User: The target is a DM13 domain-containing protein from Hyphomicrobiales.

Target sequence: MDEEIVGRGSFVGASGHTMSGGFMIRQGSKEALLEVSSNFFFDGAPAPWWAFGRKDEFDRDTLFAKLEHETGAQRATIPASIRIADFDTVILWCRAADVLLGTGAIERV

Starting minibinder sequence: RENIRKVIKRTKDPKELLKAAQAHFDGDKRLFAKFEQWFLLLYEKGGKSPQKAMTITSEEFSEKHGVDFYNQ

Here is the predicted structure of the unmutated complex.
């Protein structure tokens, strides 16, 4: 019913990429929302996709949305099929190269 | 400026491919540096062939930044 913040954190780049800025995860009744803060910066890559993982270990079954903007505030819907509690990290993954682009450790609220 | 698909058919040298792509940027060094980073991500870190790396990078970069690699 009520949406609530269940996690937050900041991004760091991987594989030689620069990625920074904050995020929050807001849980709805079914779906959740990855809220990327206005200070977000990513230096670009082909086919960047959001996912979840444990530490740096990307879980391919959790790929859920393309990155829409390289900078600034944006949102991505996290499908109900993803149990966010099972993961400790937000992942940005390059689907074109199959490499890690960045991570954001989830601090539980 | 030569259509990048024709260059891909002619050579497998990543340096030659990048030089050919660079011609389509009309001296925009900052935009080309970003293109090169994408190409090397695919080629060096992603283990793609130079031709596949160039194909993917030129298509994504054309879509995102409007560079015409195909003279169309």
């Amino acid at each position: 019913m009520d949406e609530e913040i269940v996690g937050r954190g900041s991004f760091v780049g991987a594989s030689g990429h620069t990625m920074s800025g904050g995020f929050m995860i807001r849980q709805g009744s079914k779906e959740a929302l990855l809220e990327v803060s206005s200070n977000f910066f990513f230096d670009g890559a082909p086919a960047p996709w959001w996912a979840f993982g444990r530490k740096d270990e990307f879980d391919r079954d959790t790929l859920f949305a393309k990155l829409e903007h390289e900078t600034g505030a944006q949102r991505a819907t996290i499908p109900a099929s993803i149990r966010i509690a099972d993961f400790d990290t937000v992942i940005l993954w390059c689907r074109a190269a199959d490499v890690l682009l960045g991570t954001g450790a989830i601090e539980r609220v | 400026r030569e259509n990048i698909r024709k260059v891909i058919k002619r050579t497998k040298d990543p340096k030659e491919l990048l030089k050919a792509a660079q011609a389509h940027f009309d001296g925009d060094k900052r935009l080309f540096a970003k293109f090169e980073q994408w190409f090397l991500l695919l080629y060096e870190k992603g283990g793609k062939s130079p031709q596949k790396a160039m194909t993917i990078t030129s298509e994504e970069f054309s879509e995102k930044h409007g560079v015409d690699f195909y003279n169309q």

Model: All structures and binding effects here are computed rather than measured, so they may be mistaken.

User: What does E60D do in the binder's fourth helix?

Model: It is predicted to impair binding. Aspartate keeps the negative charge on a shorter side chain, but neither this design nor the starting one settles reliably on the target, so contacts cannot explain the difference. The starting design remains the parent sequence.

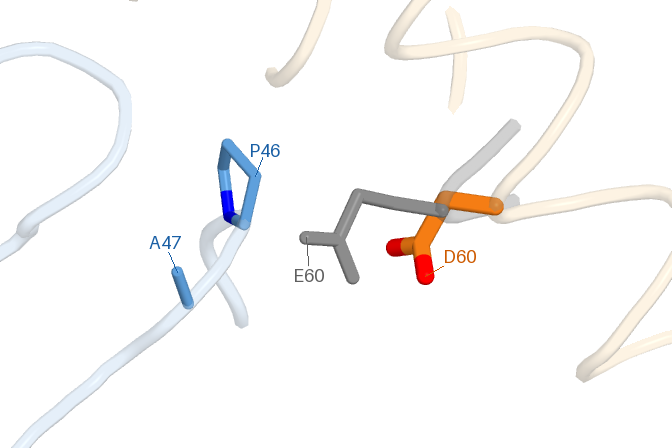
E60D near the target's Pro46 and Ala47, with the old side chain gray, the new one orange and target residues blue. These views use one predicted model apiece and draw its polar contacts as dashes; the discussion ignores those that don't recur across predictions.

User: What about K45N, in the third helix?

Model: This design is predicted to bind worse and is set aside. A long, positive side chain becomes short and neutral, but with the docking uncertain in both cases, the cause is unclear.

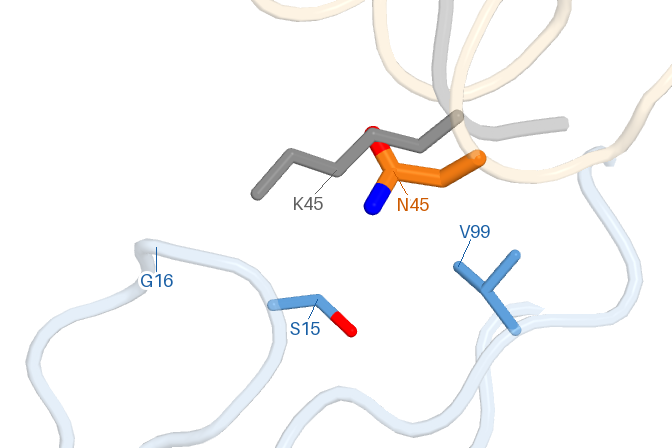
K45N with the target's Ser15, Gly16 and Val99.

User: And K45V at the same position?

Model: Predicted binding is about the same. The design does take up a defined position, with the binder's Val45 against Val99 on a target strand. That hydrophobic pairing brings no clear advantage, and the parent sequence keeps Lys45.

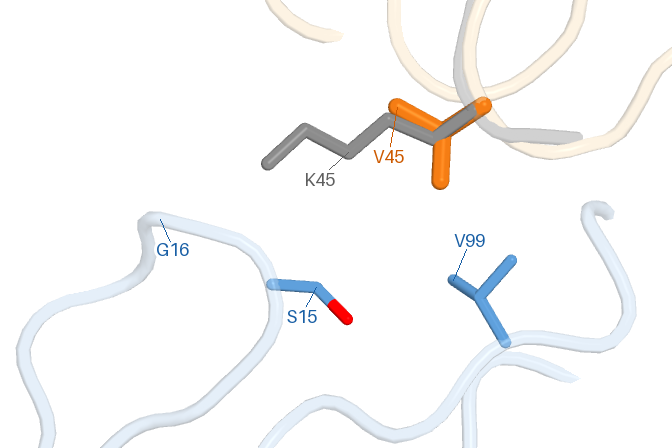
K45V beside Ser15, Gly16 and Val99 of the target.

User: How does W38M, also in the third helix, fare?

Model: The modelled interaction gets weaker, so Trp38 stays. Flexible methionine may be a poor substitute for a broad, rigid ring, though neither design docks clearly enough to show what is lost.

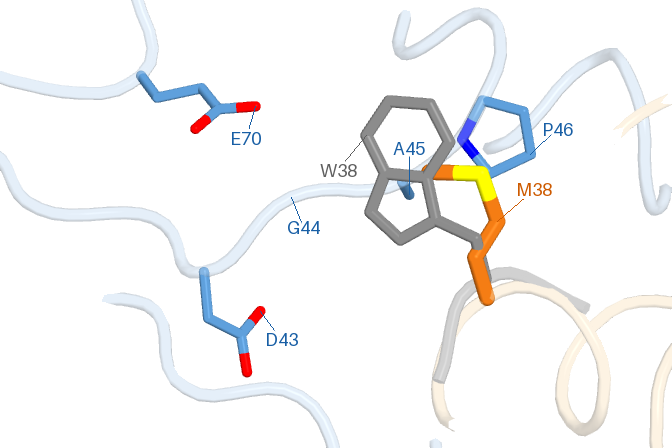
W38M with the target's Asp43 to Pro46 and Glu70.

User: What happens with H24R, in the second helix?

Model: The design is predicted to bind better, and it now has a well-defined position on the target. The binder's Arg24 makes no consistent contact with the target, so any effect is presumably indirect. H24R is carried into the parent sequence.

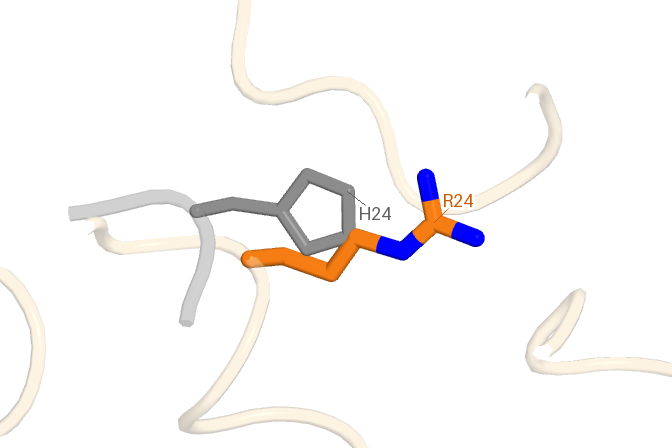
H24R, with no target residue close enough to be drawn.

User: What does E60D do on this background?

Model: The modelled interface deteriorates. In the parent sequence, the binder's Glu60 rests against Pro46 in a target loop, whereas with Asp60 the docking becomes uncertain. Aspartate is one methylene shorter, which suggests that reach matters here and charge alone is not enough. Glu60 is retained.

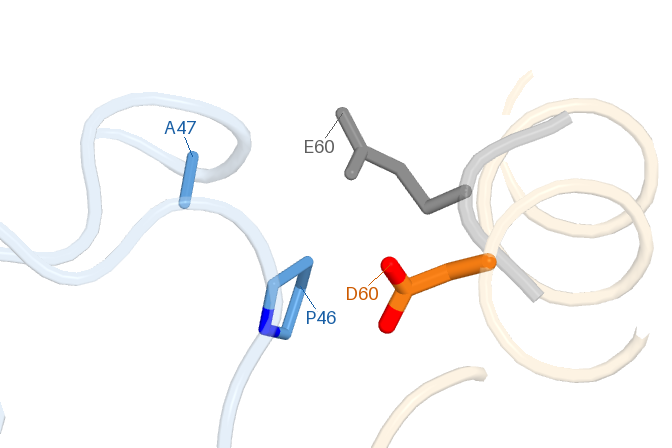
E60D next to the target's Pro46 and Ala47.

User: How about W38A?

Model: This replacement is predicted to impair binding and is dropped. The binder's Trp38 lies across Gly44, Ala45 and Pro46 of the target, where small side chains leave room for a flat ring to approach the backbone. Alanine probably cannot cover that surface, and the design has no dependable binding position.

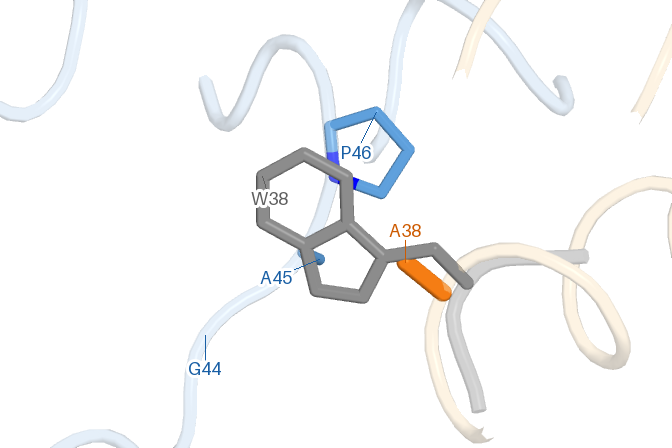
W38A with the target's Gly44, Ala45 and Pro46.

User: What is the effect of Q37Y, one residue earlier?

Model: The design is predicted to bind worse. The binder's Gln37 touches the target's His17 and hydrogen bonds to its Asp43, both in loops. With tyrosine, no clear arrangement emerges, perhaps because the stiff ring cannot put its polar group where the flexible amide sits. The parent sequence keeps Gln37.

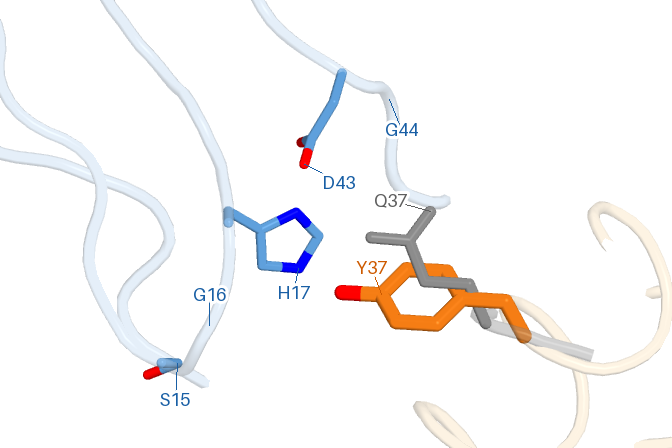
Q37Y among the target's Ser15, Gly16, His17, Asp43 and Gly44.

User: And K64N, in the fourth helix?

Model: Here the modelled interaction gets weaker. The binder's Lys64 forms a salt bridge with Glu70 in a target loop, while the Asn64 design cannot be placed with confidence. Short, neutral asparagine offers neither that charge pairing nor much nonpolar surface, which may explain the result. It is not kept.

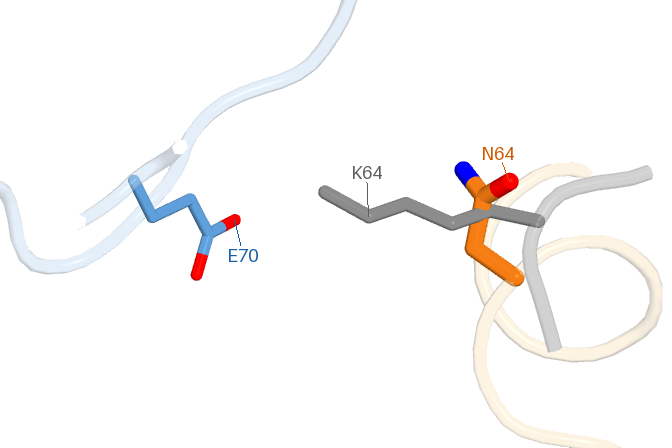
K64N near the target's Glu70.

User: What does L42I do in the third helix?

Model: It is predicted to improve binding greatly. The binder's Leu42 touches Ala96 and Ala97 in a target loop, and Ile42 keeps those contacts while also reaching the target's Pro46. Isoleucine is the same size but branches nearer the backbone, a shape that seems to fit better between these nonpolar loop residues. Although the binder's Lys34 loses its salt bridge to the target's Glu70, L42I joins H24R in the parent sequence.

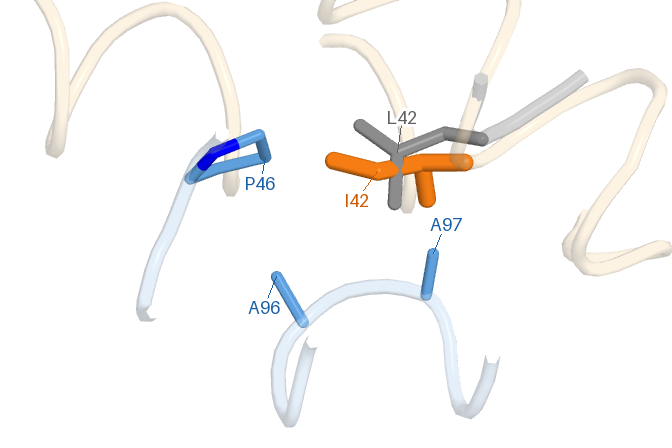
L42I with the target's Pro46, Ala96 and Ala97.

User: How does K64F turn out?

Model: The modelled interface improves markedly, and the replacement is carried forward. The binder's Phe64 gives up lysine's salt bridge to the target's Glu70, but lies against that residue and against Pro48 on a target strand. Aromatic rings pair well with proline, so nonpolar coverage probably counts for more here than charge.

Other contacts shift too. The binder's Lys34 regains the salt bridge to Glu70, its Leu41 meets the target's Pro46, and its Glu60 hydrogen bonds to the target's Ala47 backbone. Meanwhile, the binder's Leu41, Ile42 and Lys48 part from the target's Val99, Ala97 and Asp98, respectively.

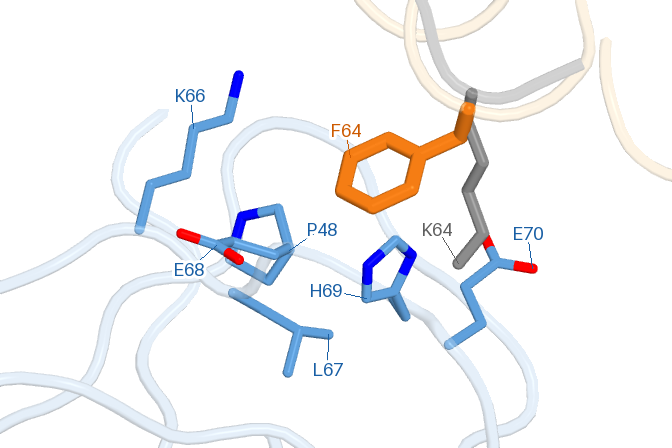
K64F with the target's Pro48 and Lys66 to Glu70, the old binder overlaid on the new pose.

User: What about E60R?

Model: This design is predicted to bind much worse. The binder's Glu60 now sits against the target's Pro46 and Ala47, hydrogen bonds to the Ala47 backbone and forms a salt bridge with Lys66 on a target strand. Arg60 only grazes Pro46 and Ala47, makes neither polar interaction, and may be repelled by Lys66.

The binder's Lys34 and Glu63 also lose their salt bridges to the target's Glu70 and Lys66. Regained contacts with the target's Ala97, Asp98 and Val99 do not compensate, and the parent sequence is unchanged.

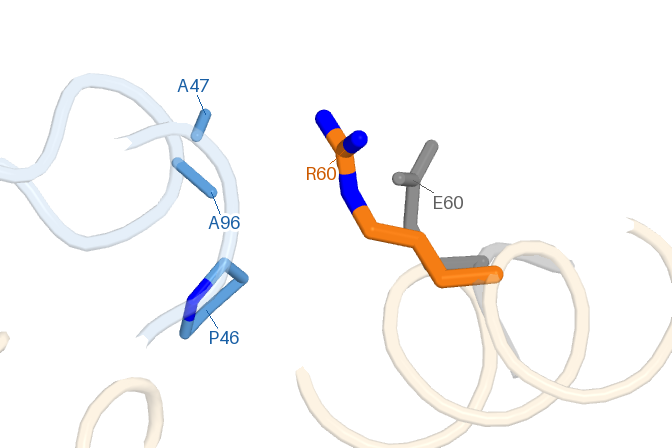
E60R with the target's Pro46, Ala47 and Ala96, the old binder overlaid on the new pose.

User: And E60W?

Model: The modelled interaction gets far weaker, so Glu60 stays. Trp60 still touches the target's Pro46, but the Ala47 contacts and the Lys66 salt bridge disappear. The binder's Glu63 also loses Lys66, and its Phe64 leaves the target's Pro48 and Glu70. Despite added contacts from the third helix, a bulky ring appears unable to do the polar work of glutamate.

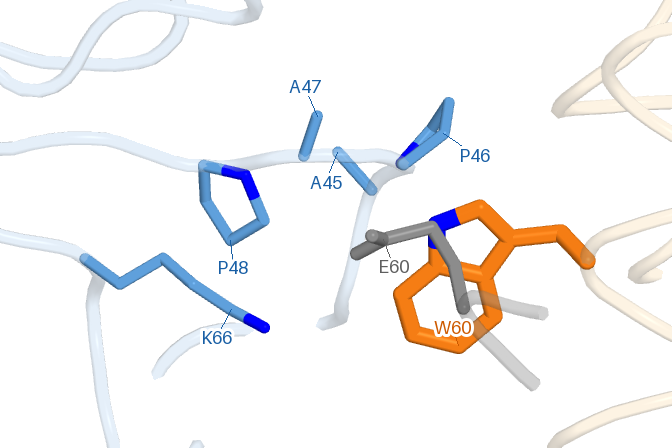
E60W beside the target's Ala45 to Pro48 and Lys66.

User: What happens with E63Q, in the same helix?

Model: Predicted binding is essentially unchanged. The salt bridge from the binder's Glu63 to the target's Lys66 becomes a hydrogen bond from Gln63, and the binder's Phe64 gains contacts with the target's Leu67 and His69. A neutral polar partner seems sufficient here, perhaps because the binder's Glu60 also pairs with Lys66. The parent sequence keeps Glu63.

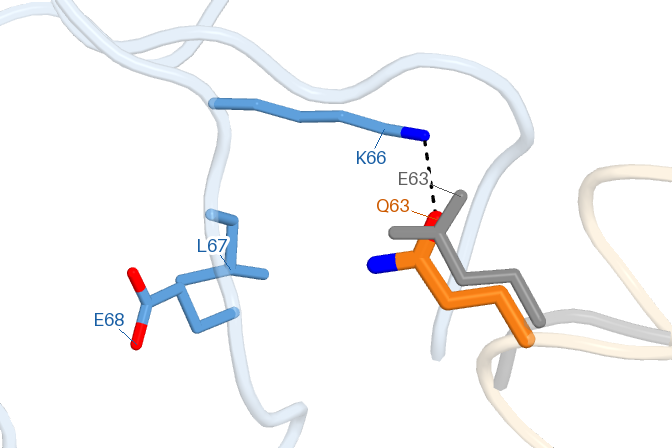
E63Q with the target's Lys66, Leu67 and Glu68.

User: How does W38L fare?

Model: It is predicted to impair binding severely and is discarded. The binder's Trp38 covers the target's Gly44, Ala45 and Pro46, but with Leu38 the docking becomes unreliable. Leucine is hydrophobic too, yet smaller and not flat, so greasiness alone does not seem to satisfy this loop.

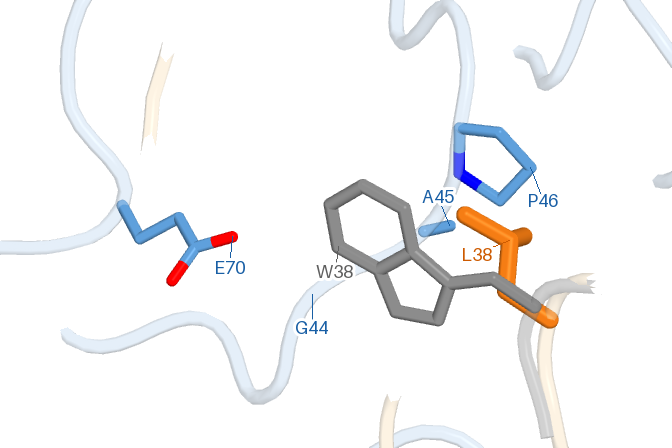
W38L with the target's Gly44, Ala45, Pro46 and Glu70, the variant overlaid on the earlier design's pose.

User: What about W38F?

Model: The modelled interface deteriorates sharply. Phenylalanine is flat and aromatic, yet the design has no settled position to replace tryptophan's fit on the target's Gly44 to Pro46. Together with methionine, alanine and leucine, this suggests that the site needs the full breadth of the indole ring. Trp38 remains.

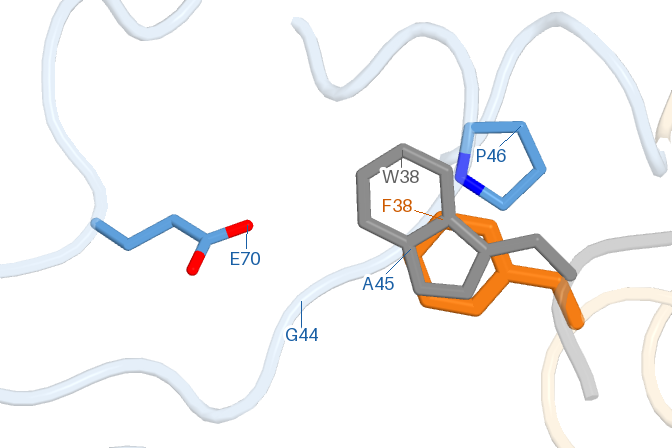
W38F near the target's Gly44, Ala45, Pro46 and Glu70.

User: What does L41Y do in the third helix?

Model: The design is predicted to bind far worse. The binder's Leu41 touches the target's Pro46 and Ala97. Tyr41 keeps both, adds the target's His17, Ala45 and Cys94, and hydrogen bonds to His17, while the binder's His65 loses its hydrogen bond to the target's Glu70.

The local gains do not explain the outcome. The larger ring may be crowded or may disturb the fit elsewhere, so more contact need not mean a better interface. Leu41 is retained.

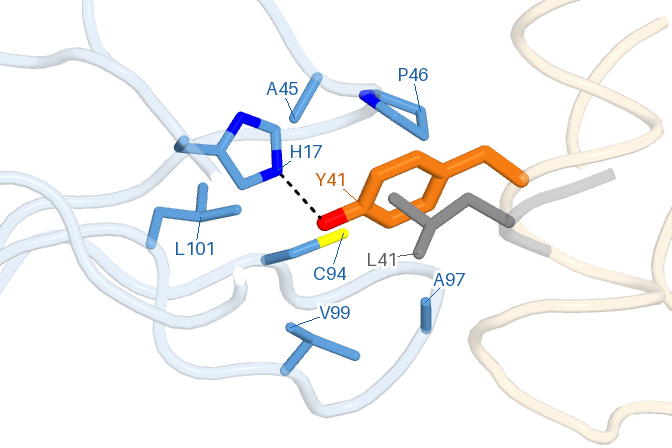
L41Y among the target's His17, Ala45, Pro46, Cys94, Ala97, Val99 and Leu101.

User: And R24H, which restores the starting residue?

Model: The modelled interaction is about as strong as before. Neither arginine nor histidine at this binder position contacts the target consistently. Arginine's earlier benefit therefore seems dispensable once Ile42 and Phe64 are present, though the parent sequence keeps Arg24.

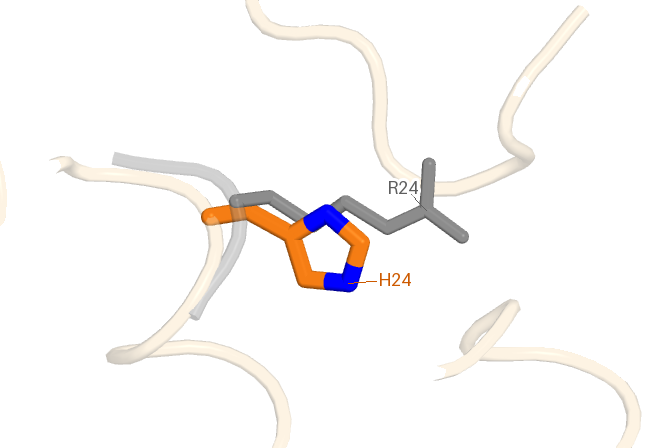
R24H, with no target residue near enough to appear.

User: What is the effect of E60Q?

Model: This replacement is predicted to impair binding greatly and is not adopted. Gln60 still touches the target's Pro46, but lacks glutamate's Ala47 contacts and Lys66 salt bridge. The binder's Lys45, Glu63 and Phe64 also lose the target's Val99, Lys66 and Pro48, respectively, despite new contacts from its Leu41 and Ile42.

Glutamine has glutamate's length without its charge, and aspartate has the charge without the length. The position apparently needs both.

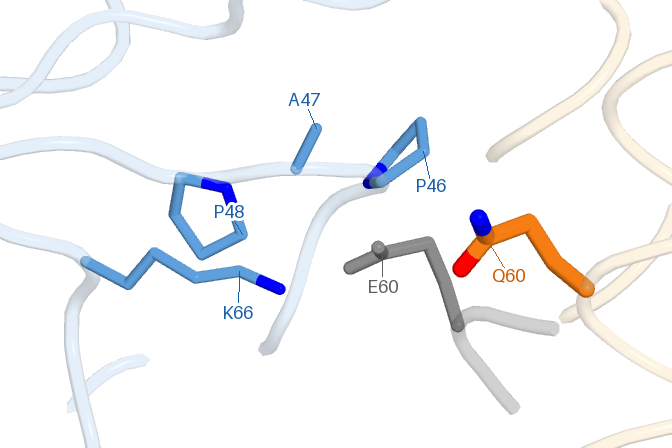
E60Q with the target's Pro46, Ala47, Pro48 and Lys66.

User: Which design is best overall?

Model: It is H24R/L42I/K64F, which is predicted to bind far better than the starting design and has a confidently modelled interface.

Final sequence: RENIRKVIKRTKDPKELLKAAQARFDGDKRLFAKFEQWFLLIYEKGGKSPQKAMTITSEEFSEFHGVDFYNQ

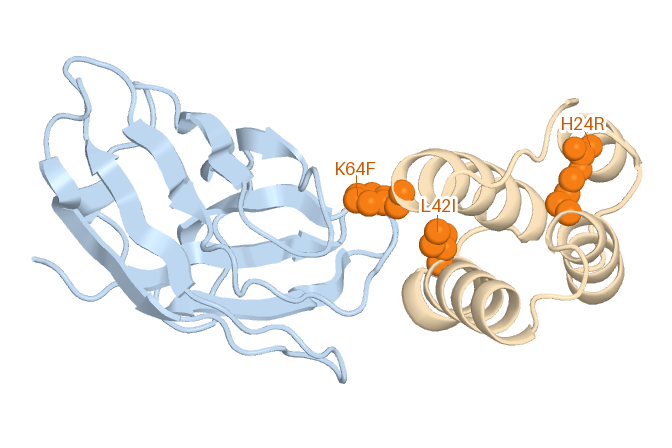
The whole final complex, with the target pale blue, the binder pale orange and side chains that differ from the start as orange spheres.

User: What does this target want from a binder?

Model: The predictions favor close, shape-matched packing around the target's Pro46. On the binder's third helix, that means broad Trp38 across the target's Gly44 to Pro46, compact Leu41 against Pro46 and Ala97, and branched Ile42 against Pro46 and Ala96. On the fourth helix, they favor aromatic Phe64 against the target's Pro48 and Glu70, and Glu60, whose long acidic side chain reaches both the Ala47 backbone and Lys66.

Around this core, the binder's Lys34 and His65 make polar contacts with the target's Glu70, and its Lys45 rests on Val99. Binder position 63 tolerates glutamate or glutamine, and position 24 makes little difference between arginine and histidine in the final background.

The predictions disfavor shrinking the binder's Trp38, changing the charge or length of Glu60, and placing tyrosine at 37 or 41 or asparagine at 45 or 64.